Interviewer: The target is a metal-binding protein from Gammaproteobacteria: MKKHVLALGLVATFGLNGQLQADDGLKDIHVYKSPTCGCCTDWVDHLKENGFKVEVTETNNLNPIKIDAGLTPSLASCHTAFVGDYVIEGHVPANDIHRLIAEAPKAKGLSVPGMPAGSPGMEVGGRKDHYQVLMFNDSGQTKVFAEHN

The starting minibinder is: PSEKELEEEFALMQSMNQISAGADKLSEEELREAYRELMKEVEDSGLPEYAEEYREEFSREFPHILERARERNQ

Predicted structure:
Amino acid sequence: MKKHVLALGLVATFGLNGQLQADDGLKDIHVYKSPTCGCCTDWVDHLKENGFKVEVTETNNLNPIKIDAGLTPSLASCHTAFVGDYVIEGHVPANDIHRLIAEAPKAKGLSVPGMPAGSPGMEVGGRKDHYQVLMFNDSGQTKVFAEHN
Amino acid sequence: PSEKELEEEFALMQSMNQISAGADKLSEEELREAYRELMKEVEDSGLPEYAEEYREEFSREFPHILERARERNQ
Repeated sequence: MKKHVLALGLVATFGLNGQLQADDGLKDIHVYKSPTCGCCTDWVDHLKENGFKVEVTETNNLNPIKIDAGLTPSLASCHTAFVGDYVIEGHVPANDIHRLIAEAPKAKGLSVPGMPAGSPGMEVGGRKDHYQVLMFNDSGQTKVFAEHN
Repeated sequence: PSEKELEEEFALMQSMNQISAGADKLSEEELREAYRELMKEVEDSGLPEYAEEYREEFSREFPHILERARERNQ
């Protein structure tokens, strides 16, 4: 009769290991963009290729979203996204978003202001601008989180 | 900045961002017309402290927008 108890211990070990299949490893991000923004769509594709599960809401009314997110006009770009409690503004490289999530700093989010040539989704014509990924907070302060090109 | 000034700055930046995004679908003439209207709005805005910076930024970026539009038409 006690020999059947050893089999139950084996079942518990195997059952727990099988649950690893439930996590697809993708991070959720929600993107707000205008319906007609081609570079925004290309940035969304960049995210999907780099470990994100992307939900898109198309709207032409982005400014209330940016204001509510604590963005200033100097930080603004063509689209606004959210990953957890973080704001992701503009053409931020996916690797910088992954680093933000991993480091989990006290910040409002990241911004790449405008649409720098050569940033993800802006790879037209071969031109590459030097650009910064800025981390911003609720006080309007920024600091450089990453530099590219 | 007041709430009204902030909304005006966002409106200018949104217009410029829409012109930049429009290089994929608008004609060069449509882009030039939209740009002229934006630059007039910068001149006429209630934002004298920022007008120089917006004018400089937008005039720097617009030739590259036209370049993208021409490449699309090729």

Designer: All structures and binding outcomes here are computed rather than measured.

Interviewer: The first candidate pairs F10L with M13F in the binder's first helix. Phe10 lies against the target's Asn63, Lys66, Ile67, Leu71, Thr72 and Pro73, and Met13 against Pro73. Is predicted binding worse or better?

Designer: Worse, with no reliable placement on the target. Leucine may underfill the space the ring occupied, though either edit could be responsible.

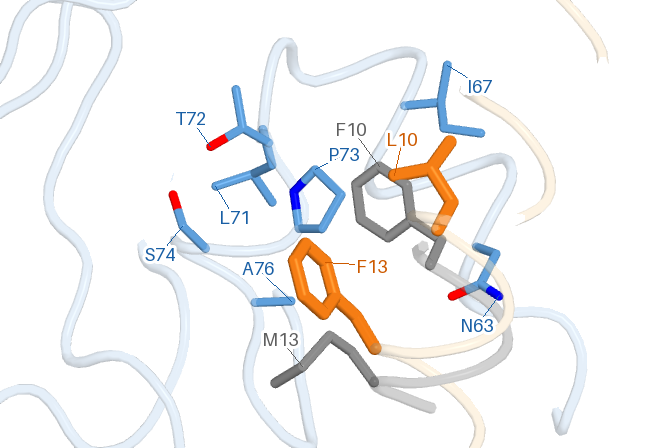
F10L and M13F overlaid on the parent's pose near target Ile67 and Pro73, with old side chains gray, new ones orange and target residues blue. Dashes in these pictures mark polar contacts in a single prediction; some don't hold up in repeat predictions, and the text doesn't count them.

Interviewer: In the binder's third helix, Glu71 grazes the target's Val124 and Gly125. Does E71Y weaken the predicted interaction?

Designer: Yes, and the binding position becomes uncertain. Such light contacts don't explain why. The starting design remains the parent.

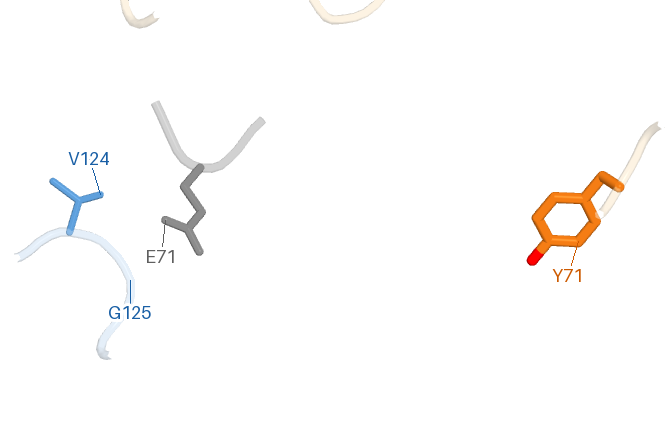
E71Y overlaid on the parent's pose beside target Val124 and Gly125.

Interviewer: Binder Asn17, in the first helix, hydrogen-bonds to the backbone of target Ser77 and touches Met115. With N17F, would predicted binding suffer?

Designer: No, it improves greatly. The ring covers the target's Ala76, Ser77, Cys78, Gly114 and Met115, while binder Gln14 eases off Asn63. Burying these small and nonpolar residues probably outweighs the lost hydrogen bond. This becomes the parent.

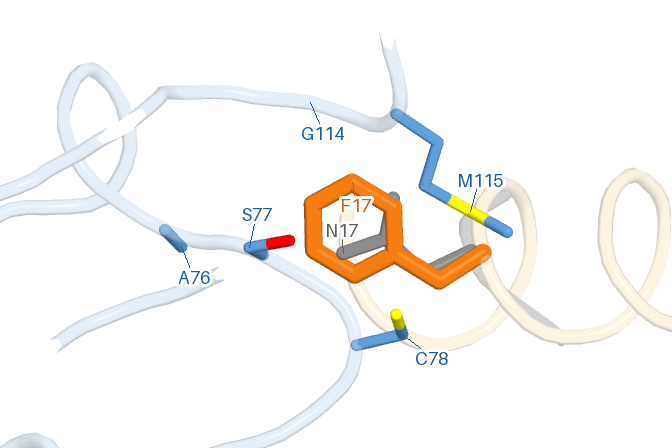
N17F among target Ala76, Ser77, Cys78, Gly114 and Met115.

Interviewer: Binder Gln14 now only brushes the target's Leu62 and Asn63. Is the target expected to be held less tightly after Q14M?

Designer: No, about equally tightly. Methionine rests against target Leu62 and Lys66, but that apparently adds little, so Gln14 stays.

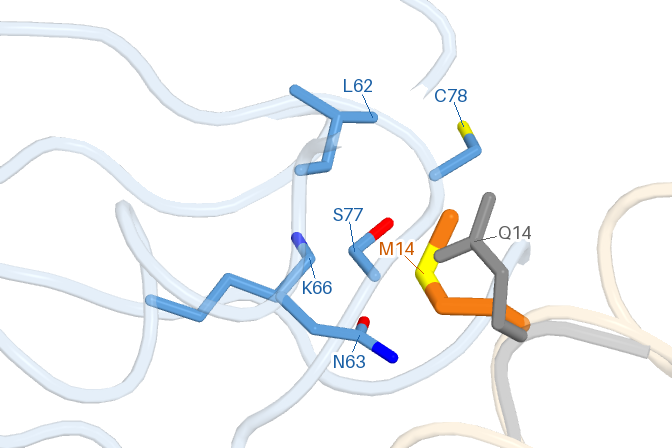
Q14M near target Leu62, Asn63 and Lys66.

Interviewer: Binder Glu9 leans on target Pro73, and Arg68, in the binder's third helix, skims target Met122 and Val124. What is the predicted impact of E9L with R68Y?

Designer: Binding strength drops sharply. Leu9 keeps the proline contact and Tyr68 presses on Met122 and Val124, but the binder shifts. Its Glu71 now meets Val124, and its Arg72 forms a salt bridge with target Asp42. The new contacts may come at the expense of the overall fit.

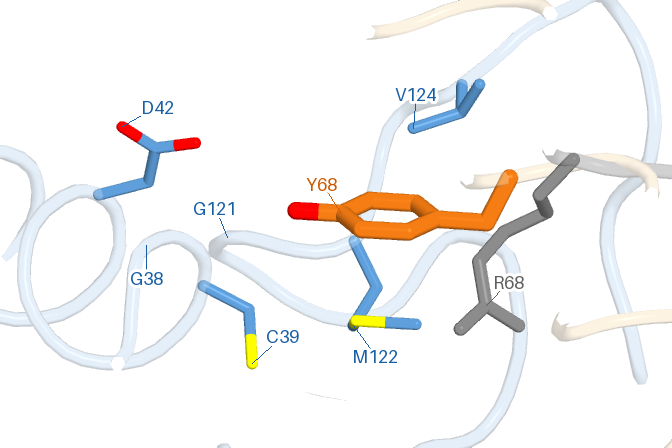
R68Y near target Met122 and Val124.

Interviewer: Binder Leu6 also sits against target Pro73. Is modelled binding worse or better with L6W?

Designer: Much worse, although tryptophan reaches both Thr72 and Pro73. Its double ring may be too bulky to settle against this loop.

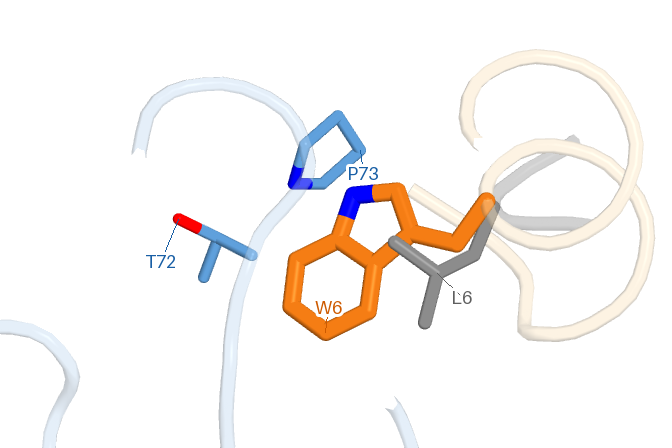
L6W beside target Thr72 and Pro73.

Interviewer: Back to the binder's Arg68, at the edge of target Met122 and Val124. Does R68F alone weaken the predicted interaction?

Designer: Yes, severely, leaving no dependable pose. Alongside the tyrosine candidate, this suggests that a rigid ring fits poorly here, even beside nonpolar residues.

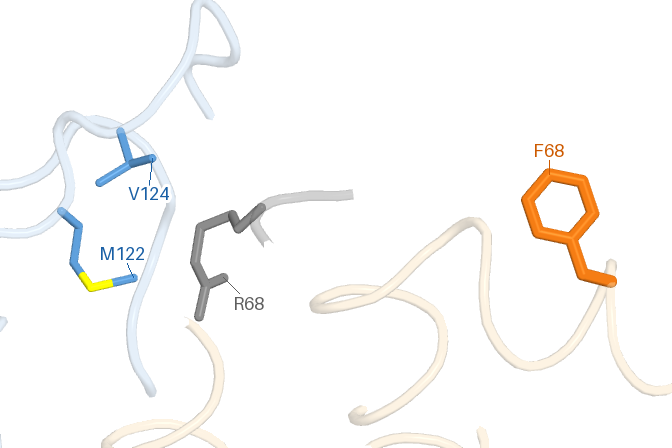
R68F overlaid on the parent's pose near target Met122 and Val124.

Interviewer: Binder Gln14 lightly touches target Leu62 and Asn63, while Phe17 covers the patch from Ala76 to Cys78, plus Gly114 and Met115. With Q14K and F17I, would predicted binding suffer?

Designer: Yes, badly, and the binder finds no clear placement. Branched isoleucine may not replace a flat ring, and lysine may be repelled by target Lys66. I can't separate the effects.

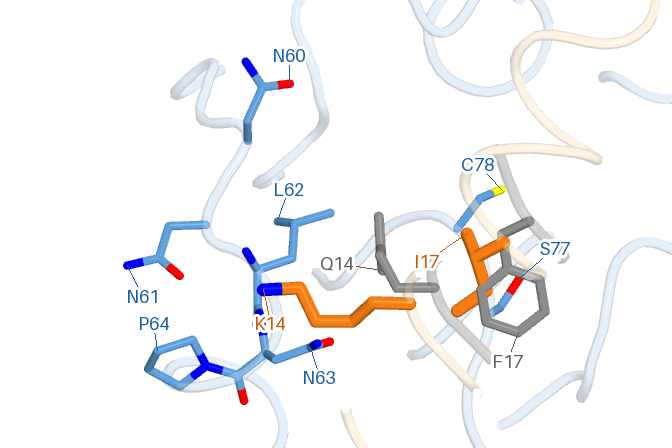
Q14K and F17I overlaid on the parent's pose near target Leu62, Asn63, Ser77 and Cys78.

Interviewer: A helical turn beyond Phe17 and its patch, binder Ala21 just reaches the target's Cys37, Cys39 and Met115. Is a looser hold expected after F17Y with A21K?

Designer: Yes, far looser, with no trustworthy pose. Tyrosine's hydroxyl might be buried without a partner, or the long, charged lysine might crowd the cysteines.

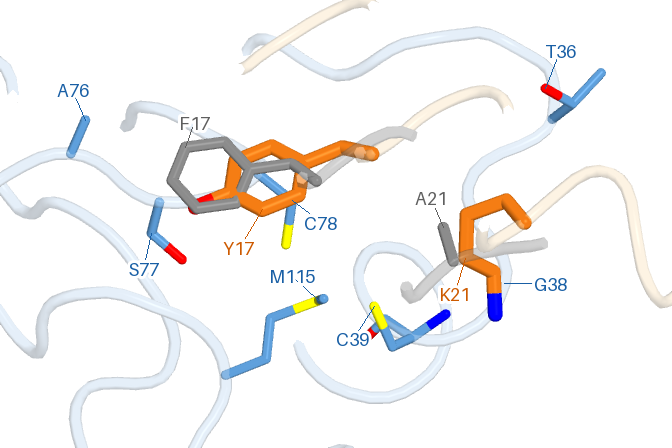
F17Y and A21K near target Cys39, Ser77, Cys78 and Met115.

Interviewer: Along the binder's first helix, Glu3 has no lasting contact, Ala11 grazes target Asn63, and Asp24 grazes Gly38 and Cys39. How do E3R, A11D and D24A together affect predicted binding strength?

Designer: It increases. Arg3 lies along target Ile67 and forms a salt bridge with Asp68. Asp11 hydrogen-bonds to Asn63, and Ala24 makes no consistent contact. Better charge and polar pairing plausibly helps, though no edit can be singled out. All three enter the parent.

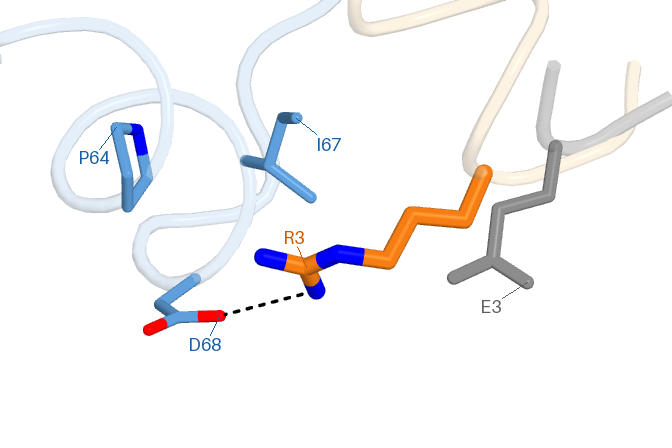
E3R near target Pro64, Ile67 and Asp68.

Interviewer: Binder Ser20 rests on target Met115. Is predicted binding worse or better with S20L?

Designer: Much worse. Leucine still touches Met115, so the contacts don't explain the loss. There may be room only for a small side chain.

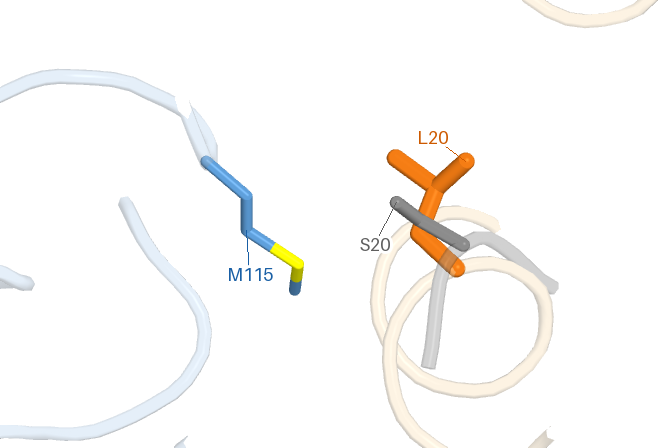
S20L beside target Met115.

Interviewer: In the binder, Arg3 pairs with target Asp68, Phe17 covers the Ser77 patch, and Ser20 touches Met115. Do R3K, F17W and S20W weaken the modelled interaction?

Designer: Yes, greatly, and no convincing pose emerges. Lysine keeps the positive charge, so I suspect crowding by the neighboring tryptophans, but this candidate can't establish that.

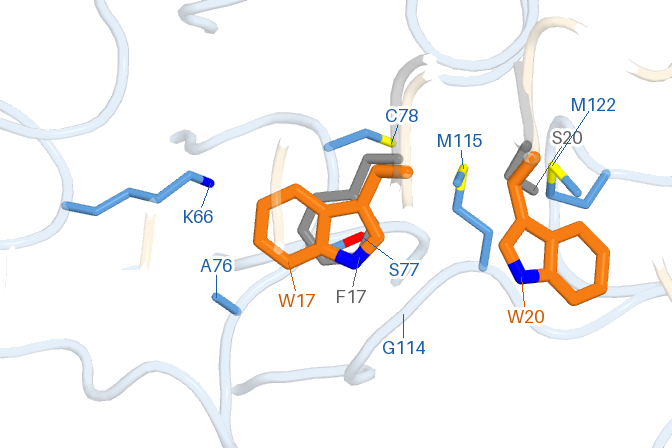
F17W and S20W near target Ser77, Cys78 and Met115.

Interviewer: Take F17W alone, replacing the binder's ring over target Ala76, Ser77, Cys78, Gly114 and Met115. Would predicted binding suffer?

Designer: Yes, heavily. Tryptophan retains most of those neighbors, leaves Gly114 and reaches Lys66. The larger ring probably sits less snugly, despite a similar spread of contacts.

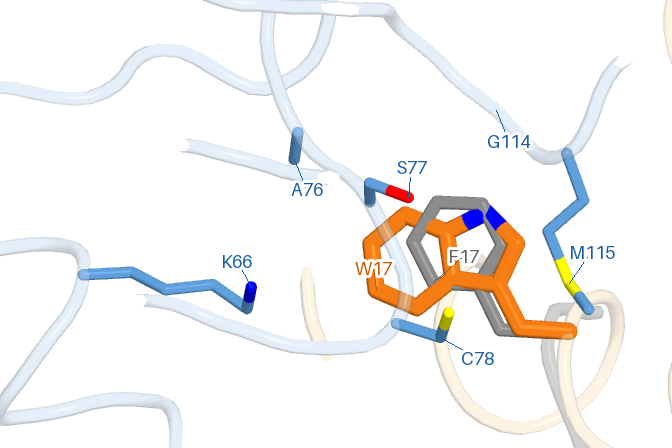
F17W near target Lys66, Ala76, Ser77, Cys78 and Met115.

Interviewer: Binder Gln14 skims target Leu62, Asn63 and Lys66, and Ser20 still meets Met115. Is the target predicted to be bound less tightly after Q14W with S20V?

Designer: Yes, much less, and the placement is unreliable. Valine would fit the idea of limited room at position 20, but tryptophan's bulk could also be the cause.

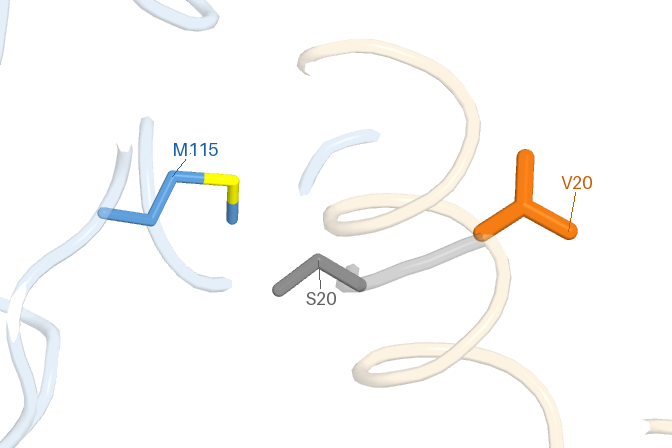
S20V overlaid on the parent's pose beside target Met115.

Interviewer: What is the predicted impact of F17H, which puts another ring in place of the binder's phenylalanine on the Ser77 patch?

Designer: Binding strength falls steeply. Histidine touches target Ala76, Ser77 and Met115 and hydrogen-bonds to the Ser77 backbone, but loses Cys78 and Gly114. Binder Met13 also settles on target Pro73. As with the original asparagine, a hydrogen bond seems a poor substitute for nonpolar coverage.

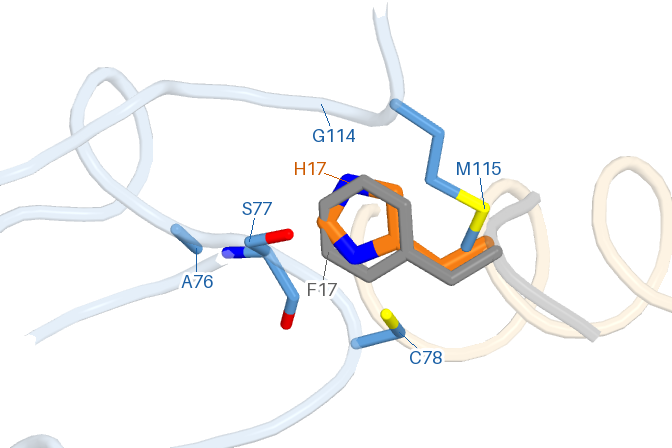
F17H near target Ala76, Ser77, Cys78 and Met115.

Interviewer: Binder Glu7 brushes target Asn63 and Ile67, and Arg68 brushes Met122 and Val124. Is predicted binding worse or better with E7S and R68M?

Designer: Better. Ser7 hydrogen-bonds to Asn63 through both its backbone and side chain, and Met68 nestles against target Ala117 and Val124. Binder Phe17 loses touch with Gly114. A short polar group may suit Asn63, and flexible methionine may adapt where rings could not. Either could drive the gain, and both join the parent.

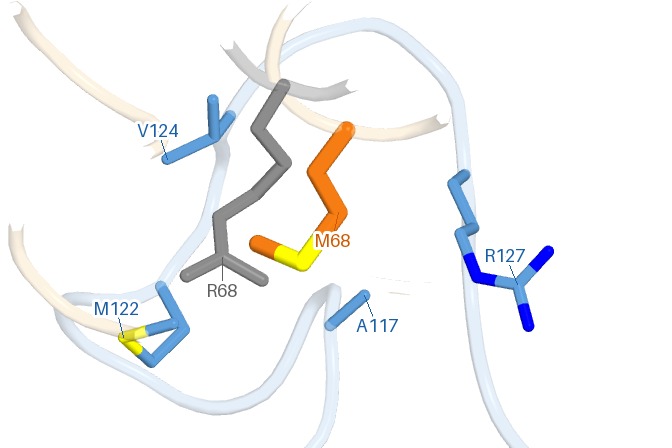
R68M near target Ala117, Met122, Val124 and Arg127.

Interviewer: Glu52, in the binder's third helix, makes no regular contact with the target. Does E52Q weaken the predicted interaction?

Designer: No, it is essentially unaffected. Glutamine also stays clear of the target, so the charge here probably matters little. The parent keeps Glu52.

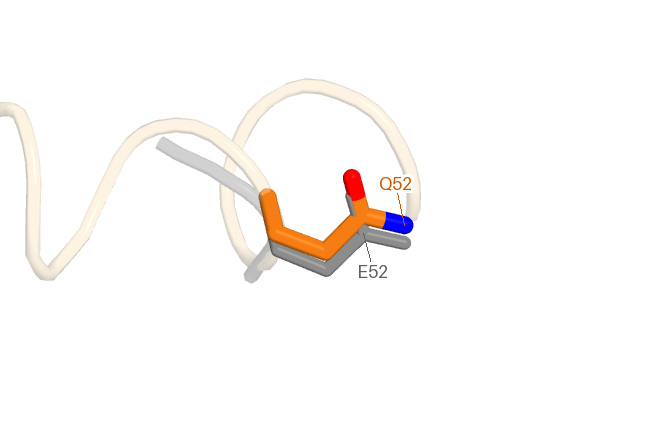
E52Q, with no target residue close enough to draw.

Interviewer: Binder Glu9 touches target Pro73, Asp11 hydrogen-bonds to Asn63, and Phe17 covers Ala76, Ser77, Cys78 and Met115. With E9F, D11L and F17N, would predicted binding suffer?

Designer: Yes, substantially, with no settled pose. Restoring Asn17 undoes an edit that helped greatly by itself, and leucine cannot keep Asp11's side-chain hydrogen bond. Phe9's share is unclear.

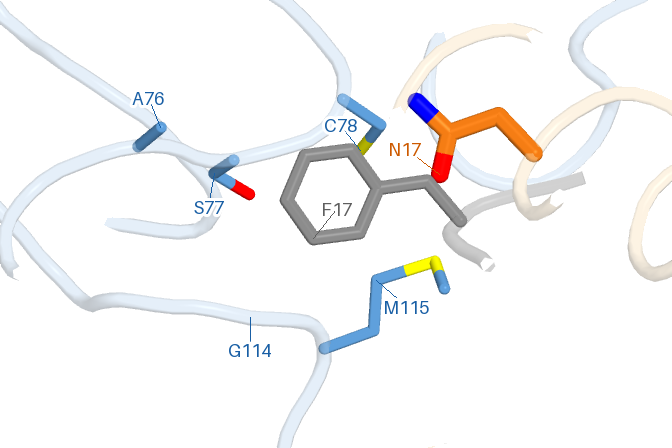
F17N near target Ala76, Ser77, Cys78 and Met115.

Interviewer: Which design comes out best overall?

Designer: The parent carrying E3R, E7S, A11D, N17F, D24A and R68M. Its modelled interface is confident, and its predicted binding is far better than the starting design's: PSRKELSEEFDLMQSMFQISAGAAKLSEEELREAYRELMKEVEDSGLPEYAEEYREEFSREFPHILEMARERNQ

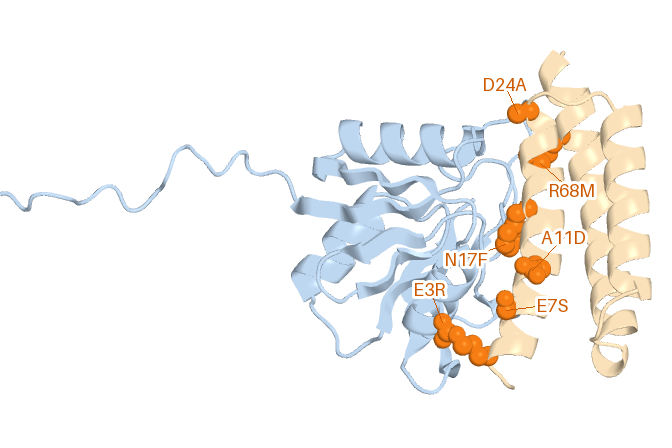
The final complex, with the target pale blue, the binder pale orange and side chains that differ from the start shown as orange spheres.

Interviewer: What does this target want from a binder?

Designer: The predictions favor closely fitting nonpolar side chains on the first helix. The clearest case is phenylalanine at binder position 17, over target Ala76, Ser77, Cys78 and Met115. Binder Phe10 spans the surface from target Asn63 to Ala76, with Leu6 and Glu9 beside it at Pro73, and small Ser20 meets Met115.

Around these, the favored design pairs binder Arg3 with target Asp68 and offers Asn63 short hydrogen-bonding side chains at positions 7 and 11. On the third helix, flexible Met68 covers target Ala117 and Val124, while binder His64 and Glu71 hydrogen-bond to target Arg127. The edits at 3, 7, 11 and 68 helped in groups, so their individual value is uncertain.

The predictions argue against tryptophan at 6, larger or more polar rings at 17, extra bulk at 20, and aromatic replacements at 68 or 71. Added contacts alone often bring no predicted gain, so size and shape appear to matter as much as nonpolar character.